Q: The target is the tail terminator from Corynebacterium, or possibly one domain of it: MVTALELVIEVLAEATGLPVSSKVQRGASGVFLRVEQAAPTAFSPSHDKTMIIVQVYGPHTQLEDILEIIGRCRDFLRFELAGQVPAIVGWDEVSGPVEFPDPDIQDTYARWQFVGYVFTTLA

The starting design is a 65-residue minibinder: SRANVRPRSYEEAEELLAEVKASGRAGELTKDQVFTFALSASLASGISDDDVIMAFMDEFWELLQ

Here is the predicted structure of the unmutated complex.
């Protein structure tokens, strides 16, 4: 079984060329992405609706890069996601980009995030 | 809901499925395939209300019956 989380990680890694994972990439020296998911909700007998949080981390000195990257990720998911992967049906935004500091590393890294639902087919 | 807009793609999607039915190809589609099409078209049109999307999915299936 491939999770919605894994699918979103793969499409964002391909779209950005940046490191993307479900974990904070300790030791990173630049911008990286973290993706989190909530539990899927059945939307139909063959479709799941999964809340996804997309987080962009970077040094405070790279704020312009962070904002450019999160905007690119947001636009990609909103407008270019359909048809990229057979299992992904589409995306519905919940909230746009907002700064949300990570208390564990906020001294050295800024974090910005947005939230949406990814719809996937189970067949 | 404030976002209760009548999207053109809803009507365009209905026209496409009507063409599929008129060409005799409706029997080649499963319910899941029709639901996936309708869900995809709804999301592409910016429809975000779950009940509206689910009604749209049911309507598309009924169109092909």
């Amino acid at each position: 079984m491939v999770t919605a989380l894994e699918l979103v990680i793969e499409v964002l890694a391909e779209a950005t060329g940046l490191p993307v994972s479900s974990k904070v990439q300790r030791g990173a020296s630049g911008v990286f992405l973290r993706v989190e998911q909530a539990a899927p909700t059945a939307f139909s007998p063959s479709h799941d609706k999964t809340m996804i949080i997309v987080q962009v981390y970077g040094p405070h000195t790279q704020l312009e890069d962070i904002l450019e990257i999160i905007g690119r990720c947001r636009d990609f998911l909103r407008f270019e996601l359909a048809g990229q992967v057979p299992a992904i049906v589409g995306w519905d935004e919940v909230s746009g980009p907002v700064e949300f500091p990570d208390p564990d590393i906020q001294d050295t890294y800024a974090r910005w995030q947005f939230v949406g639902y990814v719809f996937t087919t189970l067949a | 809901s404030r976002a209760n807009v009548r999207p053109r793609s809803y009507e365009e999607a209905e026209e496409l499925l009507a063409e599929v039915k008129a060409s005799g190809r409706a029997g080649e589609l499963t319910k899941d395939q029709v639901f996936t099409f309708a869900l995809s078209a709804s999301l592409a049109s910016g429809i975000s209300d779950d009940d509206v999307i689910m009604a749209f999915m049911d309507e598309f299936w009924e169109l092909l019956q």

Where do they meet?

A: Every structure and outcome here is computed, not measured. The binder sits mainly against the target's strands. Its second helix, carrying Asp32, Thr36, Leu39 and Leu43, meets target Phe43, Ser46, His47, Val89, Gly90 and Phe119. Its third helix gathers Asp50, Ile53, Met54 and Met57 around target Phe43. This design is the first baseline, and any mutant that improves on the baseline replaces it. All swaps are in the binder.

Q: Asp50 rests on target Phe43 and forms a salt bridge with target Lys49. How would binding shift with Asp50Pro?

A: It would likely weaken. Proline still meets Phe43, but the salt bridge goes. Binder Met54 also leaves that ring, while binder Arg6 picks up target Gly83. The losses may outweigh the gain in this setting.

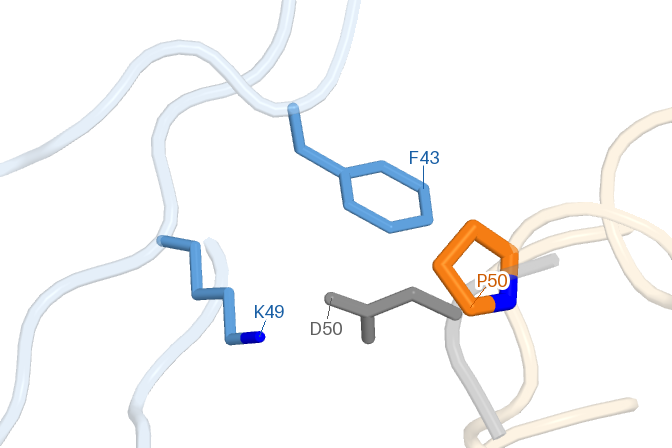
Asp50Pro beside target Phe43 and Lys49, with the old side chain gray, the new one orange and target residues blue. In every panel, a dashed line is a polar contact in that particular model; a bond that most other predictions lack is treated as absent in the text.

Q: Phe35, in the second helix, only grazes target Ser44 and His47. Could Phe35His give a tighter hold?

A: No, the predicted hold stays similar, so the swap is set aside. Histidine just brushes His47, and neither ring seems to contribute much.

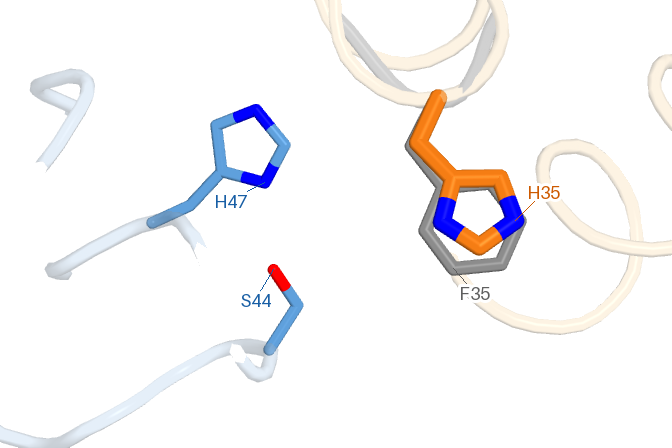
Phe35His near target Ser44 and His47.

Q: Met54 lies against target Phe43. Does Met54His leave binding intact?

A: Yes, and it is predicted to improve it. Histidine keeps the packing and adds a hydrogen bond to the Phe43 backbone. A flat ring bearing polar nitrogens can do both jobs, which probably explains the gain. This mutant becomes the baseline.

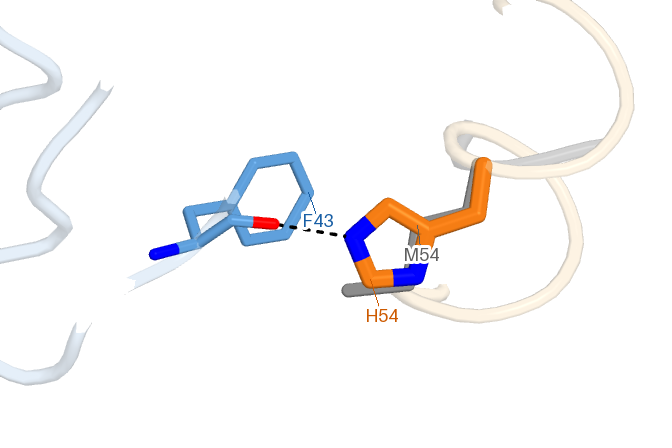
Met54His beside target Phe43.

Q: Phe56, in the third helix, has no lasting contact with the target. What does Phe56Lys do to affinity?

A: It raises the predicted affinity, and the swap is kept. Lysine makes no lasting contact either, but binder Arg6 now hydrogen-bonds to the backbone of target Ile88 and leans on target Val89. The benefit may be indirect, though the contacts do not show how it arises.

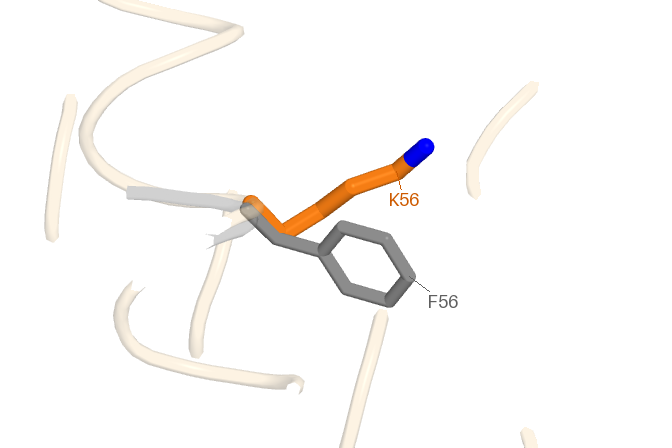
Phe56Lys, with no target residue near enough to draw.

Q: Suppose Phe35His, Asp50Pro and Leu64Phe come together. Phe35 skims target Ser44 and His47, Asp50 meets target Phe43 and Lys49, and Leu64, in the third helix, has no steady partner on the target. What happens to binding?

A: Predicted binding increases, and all three swaps join the baseline. His35 brushes His47, Pro50 rests on Phe43 without the salt bridge, and Phe64 stays off the interface. These contacts do not explain the gain. Leu64Phe is never tested alone, and the baseline has changed since the other two were, so no single swap earns the credit.

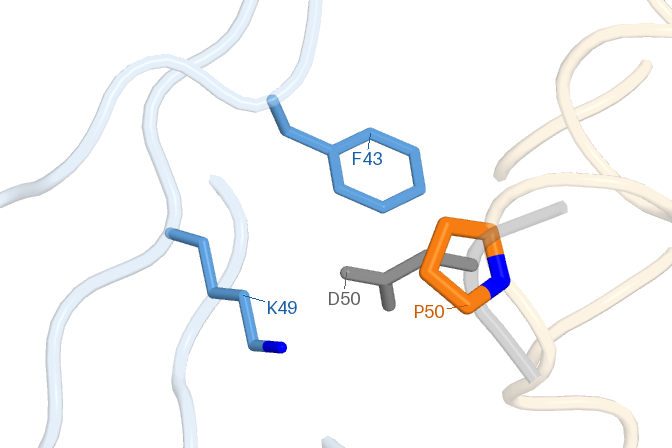
Asp50Pro within the triple mutant, beside target Phe43 and Lys49.

Q: Ile53 sits against target Phe43. How would binding shift if the binder took on Ile53Met?

A: It would probably not shift, so Ile53 stays. Methionine reaches target Phe119 as well as Phe43, and binder Asn4, Arg6 and Leu43 gain contacts. However, binder Met57 comes away from target Phe43 and Ser44, so the changes may cancel.

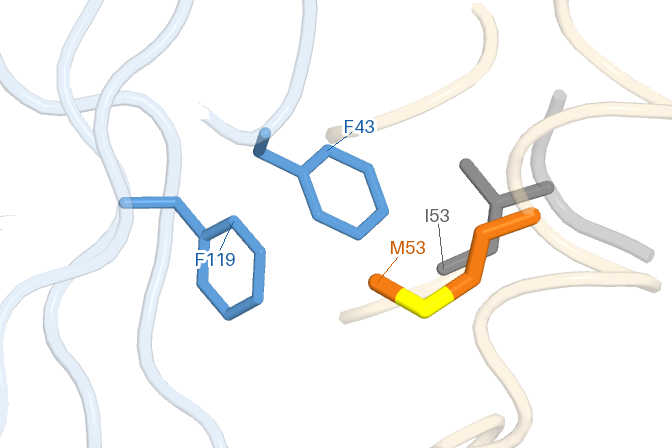
Ile53Met with target Phe43 and Phe119.

Q: Pro50 also touches target Phe43. Could Pro50Trp tighten the hold?

A: No, the modelled hold is about the same, and proline remains. Tryptophan spreads over target Phe43, Lys49 and Tyr117 and hydrogen-bonds to target Asp92, while binder Arg6 gains target Gly83. Again binder Met57 loses its packing, which may offset the extra surface covered.

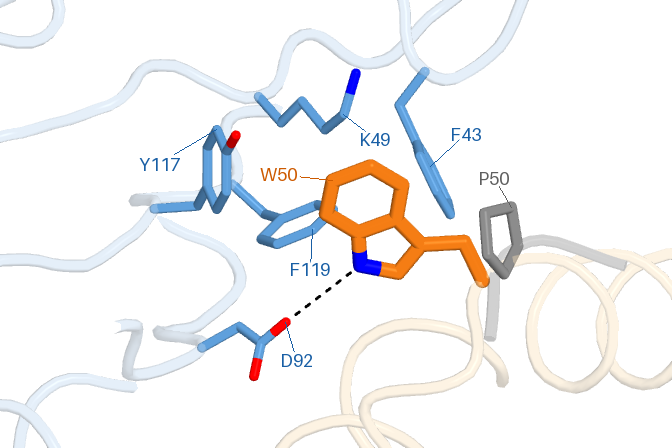
Pro50Trp among target Phe43, Lys49, Asp92, Tyr117 and Phe119.

Q: Arg8, in a binder loop, hydrogen-bonds to the backbone of target Phe79. Leu39 nestles among target Phe43, His47, Val89 and Phe119, and Ile53 meets that same Phe43. Do Arg8Val, Leu39Gln and Ile53Val together leave binding intact?

A: No, they are predicted to impair it severely. The mutant cannot be placed reliably on the target, so its contacts are unknown. Valine lacks arginine's side-chain hydrogen bond donors, glutamine brings polarity to a largely oily patch, and position 53 shrinks. Any of these could contribute.

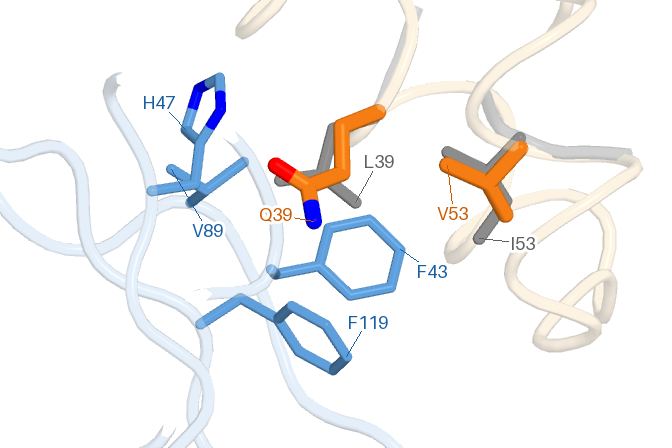
Leu39Gln and Ile53Val laid onto the baseline's pose, with target Phe43, His47, Val89 and Phe119.

Q: Met57 lies across target Phe43 and Ser44. Tell me what Met57Gly does to affinity.

A: It lowers the computed affinity. Glycine keeps neither contact, binder His54 loses its bond and packing with Phe43, and binder Asp32 loses its bond to target Ser46, although binder Asn4 gains target Pro86. Removing the side chain probably unsettles nearby contacts, and glycine may also loosen the helix.

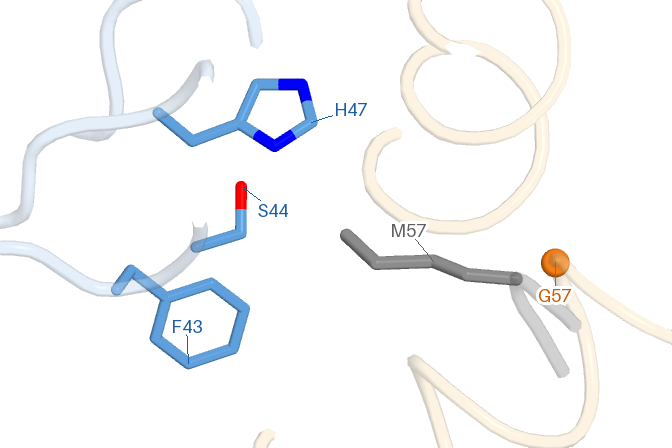
Met57Gly near target Phe43, Ser44 and His47.

Q: Ala18, in the first helix, makes no steady contact with the target. What happens to binding with Ala18Asp?

A: Binding is expected to stay put, and the baseline keeps alanine. Aspartate is also off the interface, which is presumably why its charge matters little.

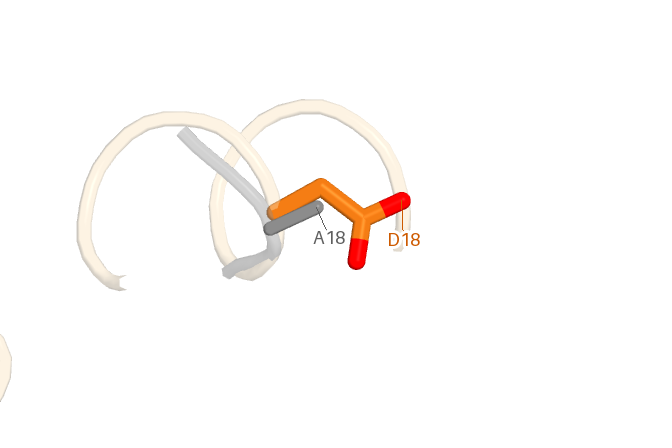
Ala18Asp, with no target residue within drawing range.

Q: Thr36 hydrogen-bonds to target His47 and touches target Val89. How would binding shift with Thr36Ser?

A: Probably not at all. Serine preserves both contacts, likely because it retains the hydroxyl. Binder Ser40 adds a bond to the Val89 backbone and binder Asn4 meets target Pro86, with no evident benefit. Thr36 stays.

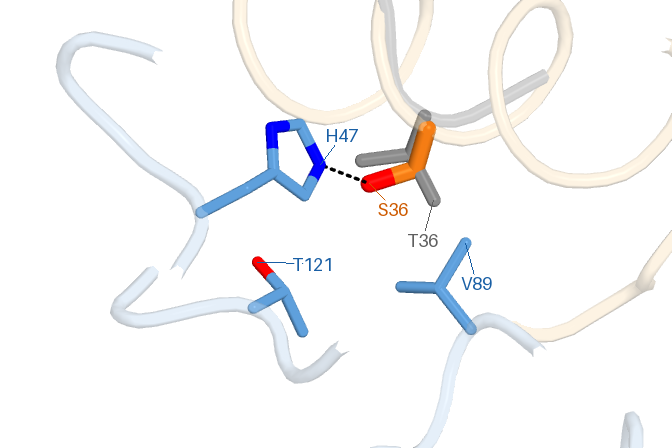
Thr36Ser with target His47, Val89 and Thr121.

Q: Leu39 sits between target Phe43, His47, Val89 and Phe119. Could Leu39Tyr give the binder a tighter hold?

A: No, the predicted hold is far looser, and no trustworthy bound arrangement emerges. Tyrosine may be too bulky for the space leucine fills, and its hydroxyl may be costly to bury. A need for a compact nonpolar side chain would also fit the mutant containing Leu39Gln.

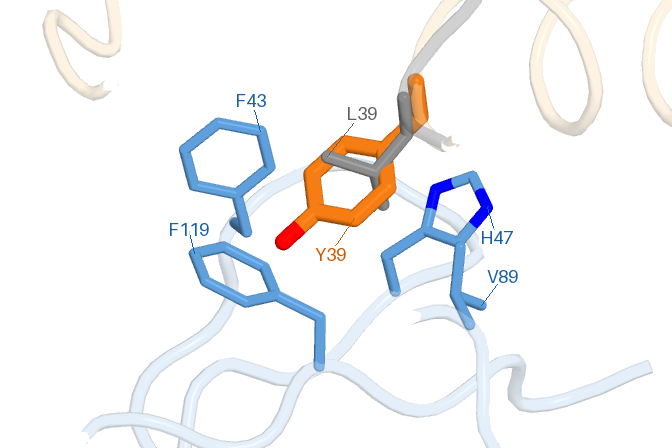
Leu39Tyr laid onto the baseline's pose, among target Phe43, His47, Val89 and Phe119.

Q: Arg6, in the binder's loop, lies along target Ala82 and Val89 and hydrogen-bonds to the backbone of target Pro86 and Ile88. Does Arg6Leu leave binding intact?

A: No, it greatly impairs predicted binding. Leucine still meets Ala82 and Val89, but the backbone bonds vanish. That suggests packing is not enough here, and that the target's carbonyl oxygens need a donor such as arginine.

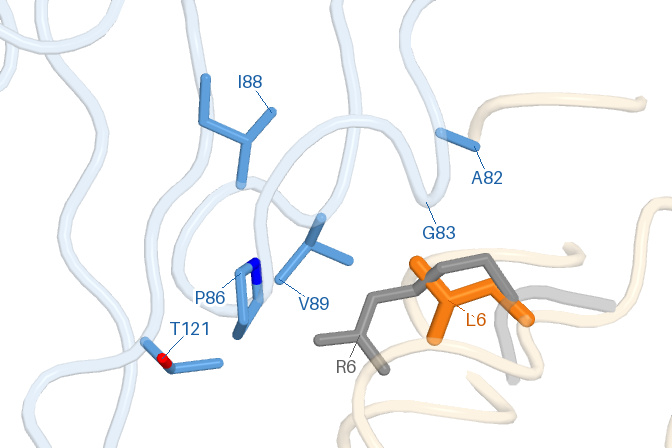
Arg6Leu near target Ala82, Pro86, Ile88 and Val89.

Q: Starting from that same arginine, with its packing and backbone bonds, what does Arg6Trp do to affinity?

A: It lowers the modelled affinity sharply. Tryptophan only skims target Ala82, Pro86, Ile88 and Val89. Although it has a donor, its rigid ring probably cannot reach the backbone as flexible arginine does.

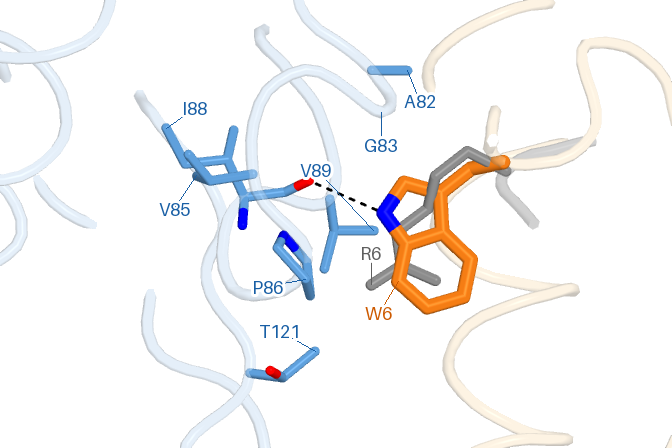
Arg6Trp near target Ala82, Pro86, Ile88 and Val89.

Q: Asp32 touches and hydrogen-bonds to Ser46, in a target loop. What happens to binding with Asp32His?

A: Predicted binding decreases. Histidine keeps both interactions with Ser46 and also reaches target His47 and Thr121, so the contacts do not account for the drop. Aspartate's charge or smaller size may suit this spot better.

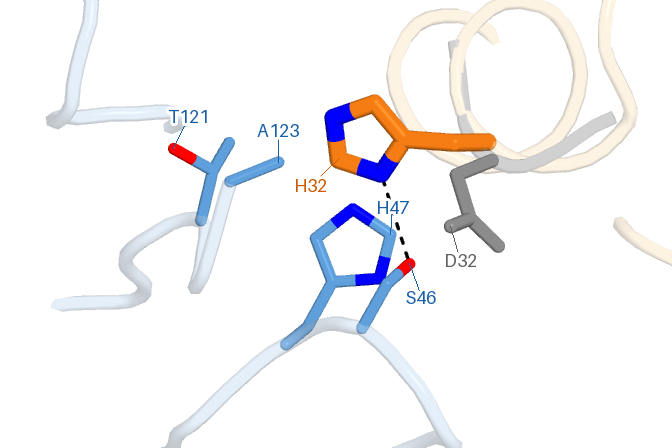
Asp32His with target Ser46, His47, Thr121 and Ala123.

Q: Arg8 bonds to the backbone of Phe79, in a target helix. How would binding shift with Arg8Phe?

A: It would likely weaken a great deal. Phenylalanine finds no lasting contact with the target. Its ring cannot donate a hydrogen bond, which points to arginine's backbone bond as an anchor.

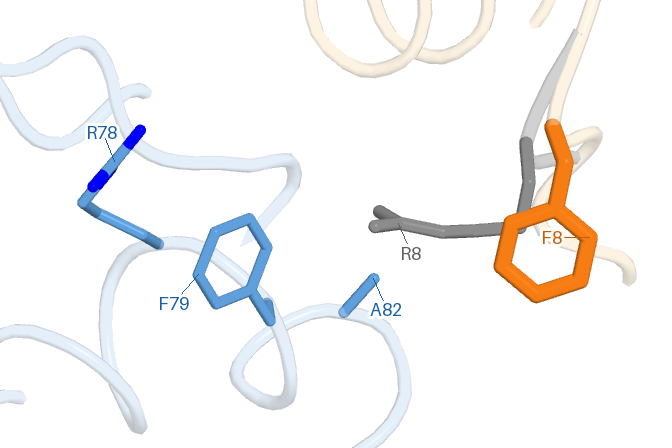
Arg8Phe beside target Arg78, Phe79 and Ala82.

Q: Besides that Arg8 bond, Thr36 engages target His47 and Val89, and Met57 covers target Phe43 and Ser44. Could Arg8Tyr, Thr36Leu and Met57Gln together tighten the hold?

A: No, the computed hold is much looser, with no dependable placement on the target. Losing arginine's bond, threonine's hydroxyl and methionine's nonpolar surface could each hurt, but this mutant cannot separate them.

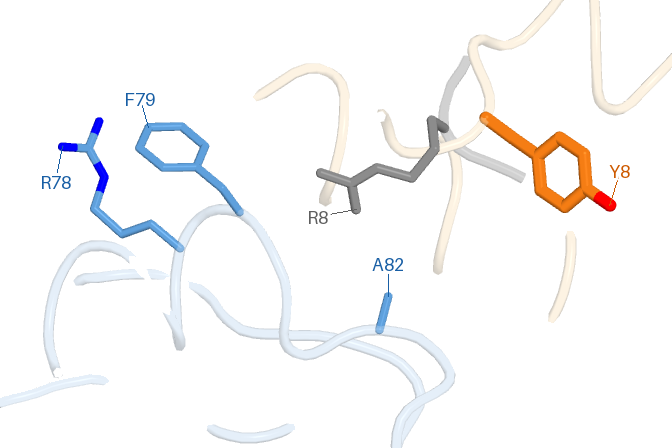
Arg8Tyr laid onto the baseline's pose, near target Arg78, Phe79 and Ala82.

Q: Arg8 bonds to target Phe79 and Asp32 to target Ser46, while binder Leu43 rests on target Gly90 and Phe119. Does binding survive Arg8Lys, Asp32Thr and Leu43Pro intact?

A: No, it is predicted to suffer badly, and the bound structure is too uncertain to read. Proline may distort the second helix, while lysine and threonine may miss the original hydrogen bonds. Whether lysine alone could replace Arg8 remains open.

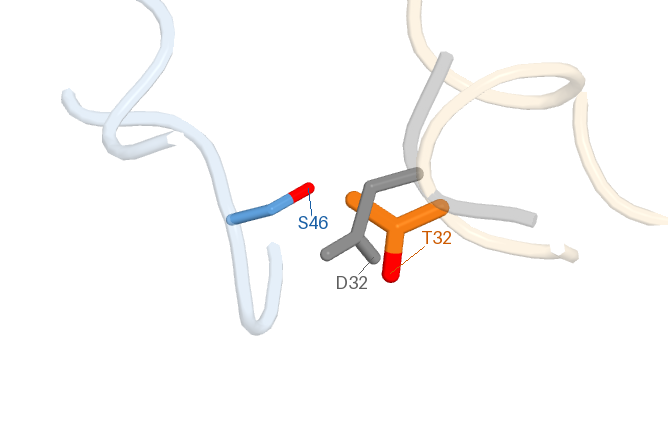
Asp32Thr laid onto the baseline's pose, beside target Ser46.

Q: Met57 covers target Phe43 and Ser44. What does Met57Gln alone do to affinity?

A: It lowers the expected affinity. Glutamine loses Phe43 and merely brushes target Ser44 and His47. It is about as long as methionine, so together with the glycine mutant this suggests that the position needs nonpolar surface as well as reach.

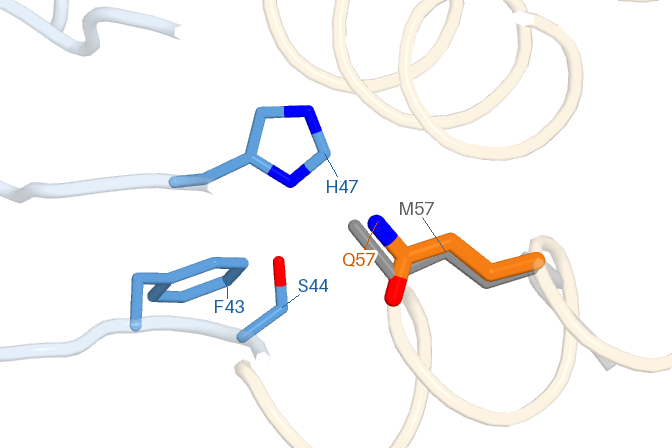
Met57Gln near target Phe43, Ser44 and His47.

Q: Which design comes out best?

A: The baseline carrying Phe35His, Asp50Pro, Met54His, Phe56Lys and Leu64Phe. It is predicted to bind far better than the start, with a confidently modelled interface. Its sequence is: SRANVRPRSYEEAEELLAEVKASGRAGELTKDQVHTFALSASLASGISDPDVIHAKMDEFWELFQ

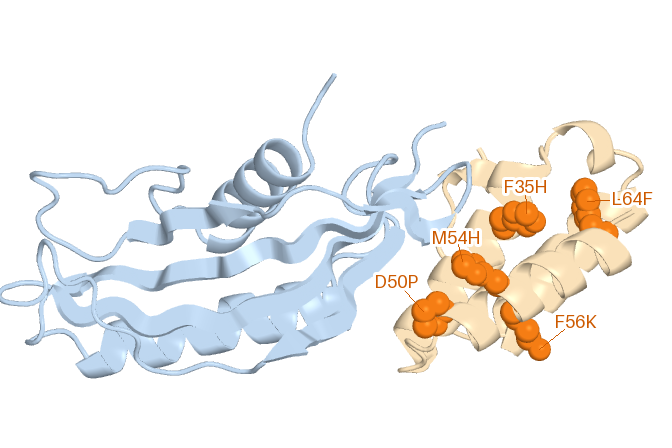
The whole final complex, with the target pale blue, the binder pale orange and side chains that differ from the start as orange spheres.

Q: What does this target want from a binder?

A: The predictions favor arginines at binder positions 6 and 8, donating hydrogen bonds to the target backbone at Pro86, Ile88 and Phe79. They also favor a compact nonpolar Leu39 among target Phe43, His47, Val89 and Phe119, with binder Leu43 alongside, though that residue is never varied alone.

Around target Phe43, they favor nonpolar packing from Met57, isoleucine or methionine at 53, and a histidine at 54 that also bonds to the backbone. In the later baseline, position 50 accepts proline or tryptophan. Near target Ser46 and His47, they favor small polar side chains: aspartate at 32 and threonine or serine at 36. Away from the interface, lysine is preferred to phenylalanine at 56.

They argue against hydrophobic replacements for either arginine, a bulky polar ring at 39, histidine at 32, and glycine or glutamine at 57. Extra contacts alone do not reliably improve predicted binding, so the backbone bonds and the packing around target Phe43 come first.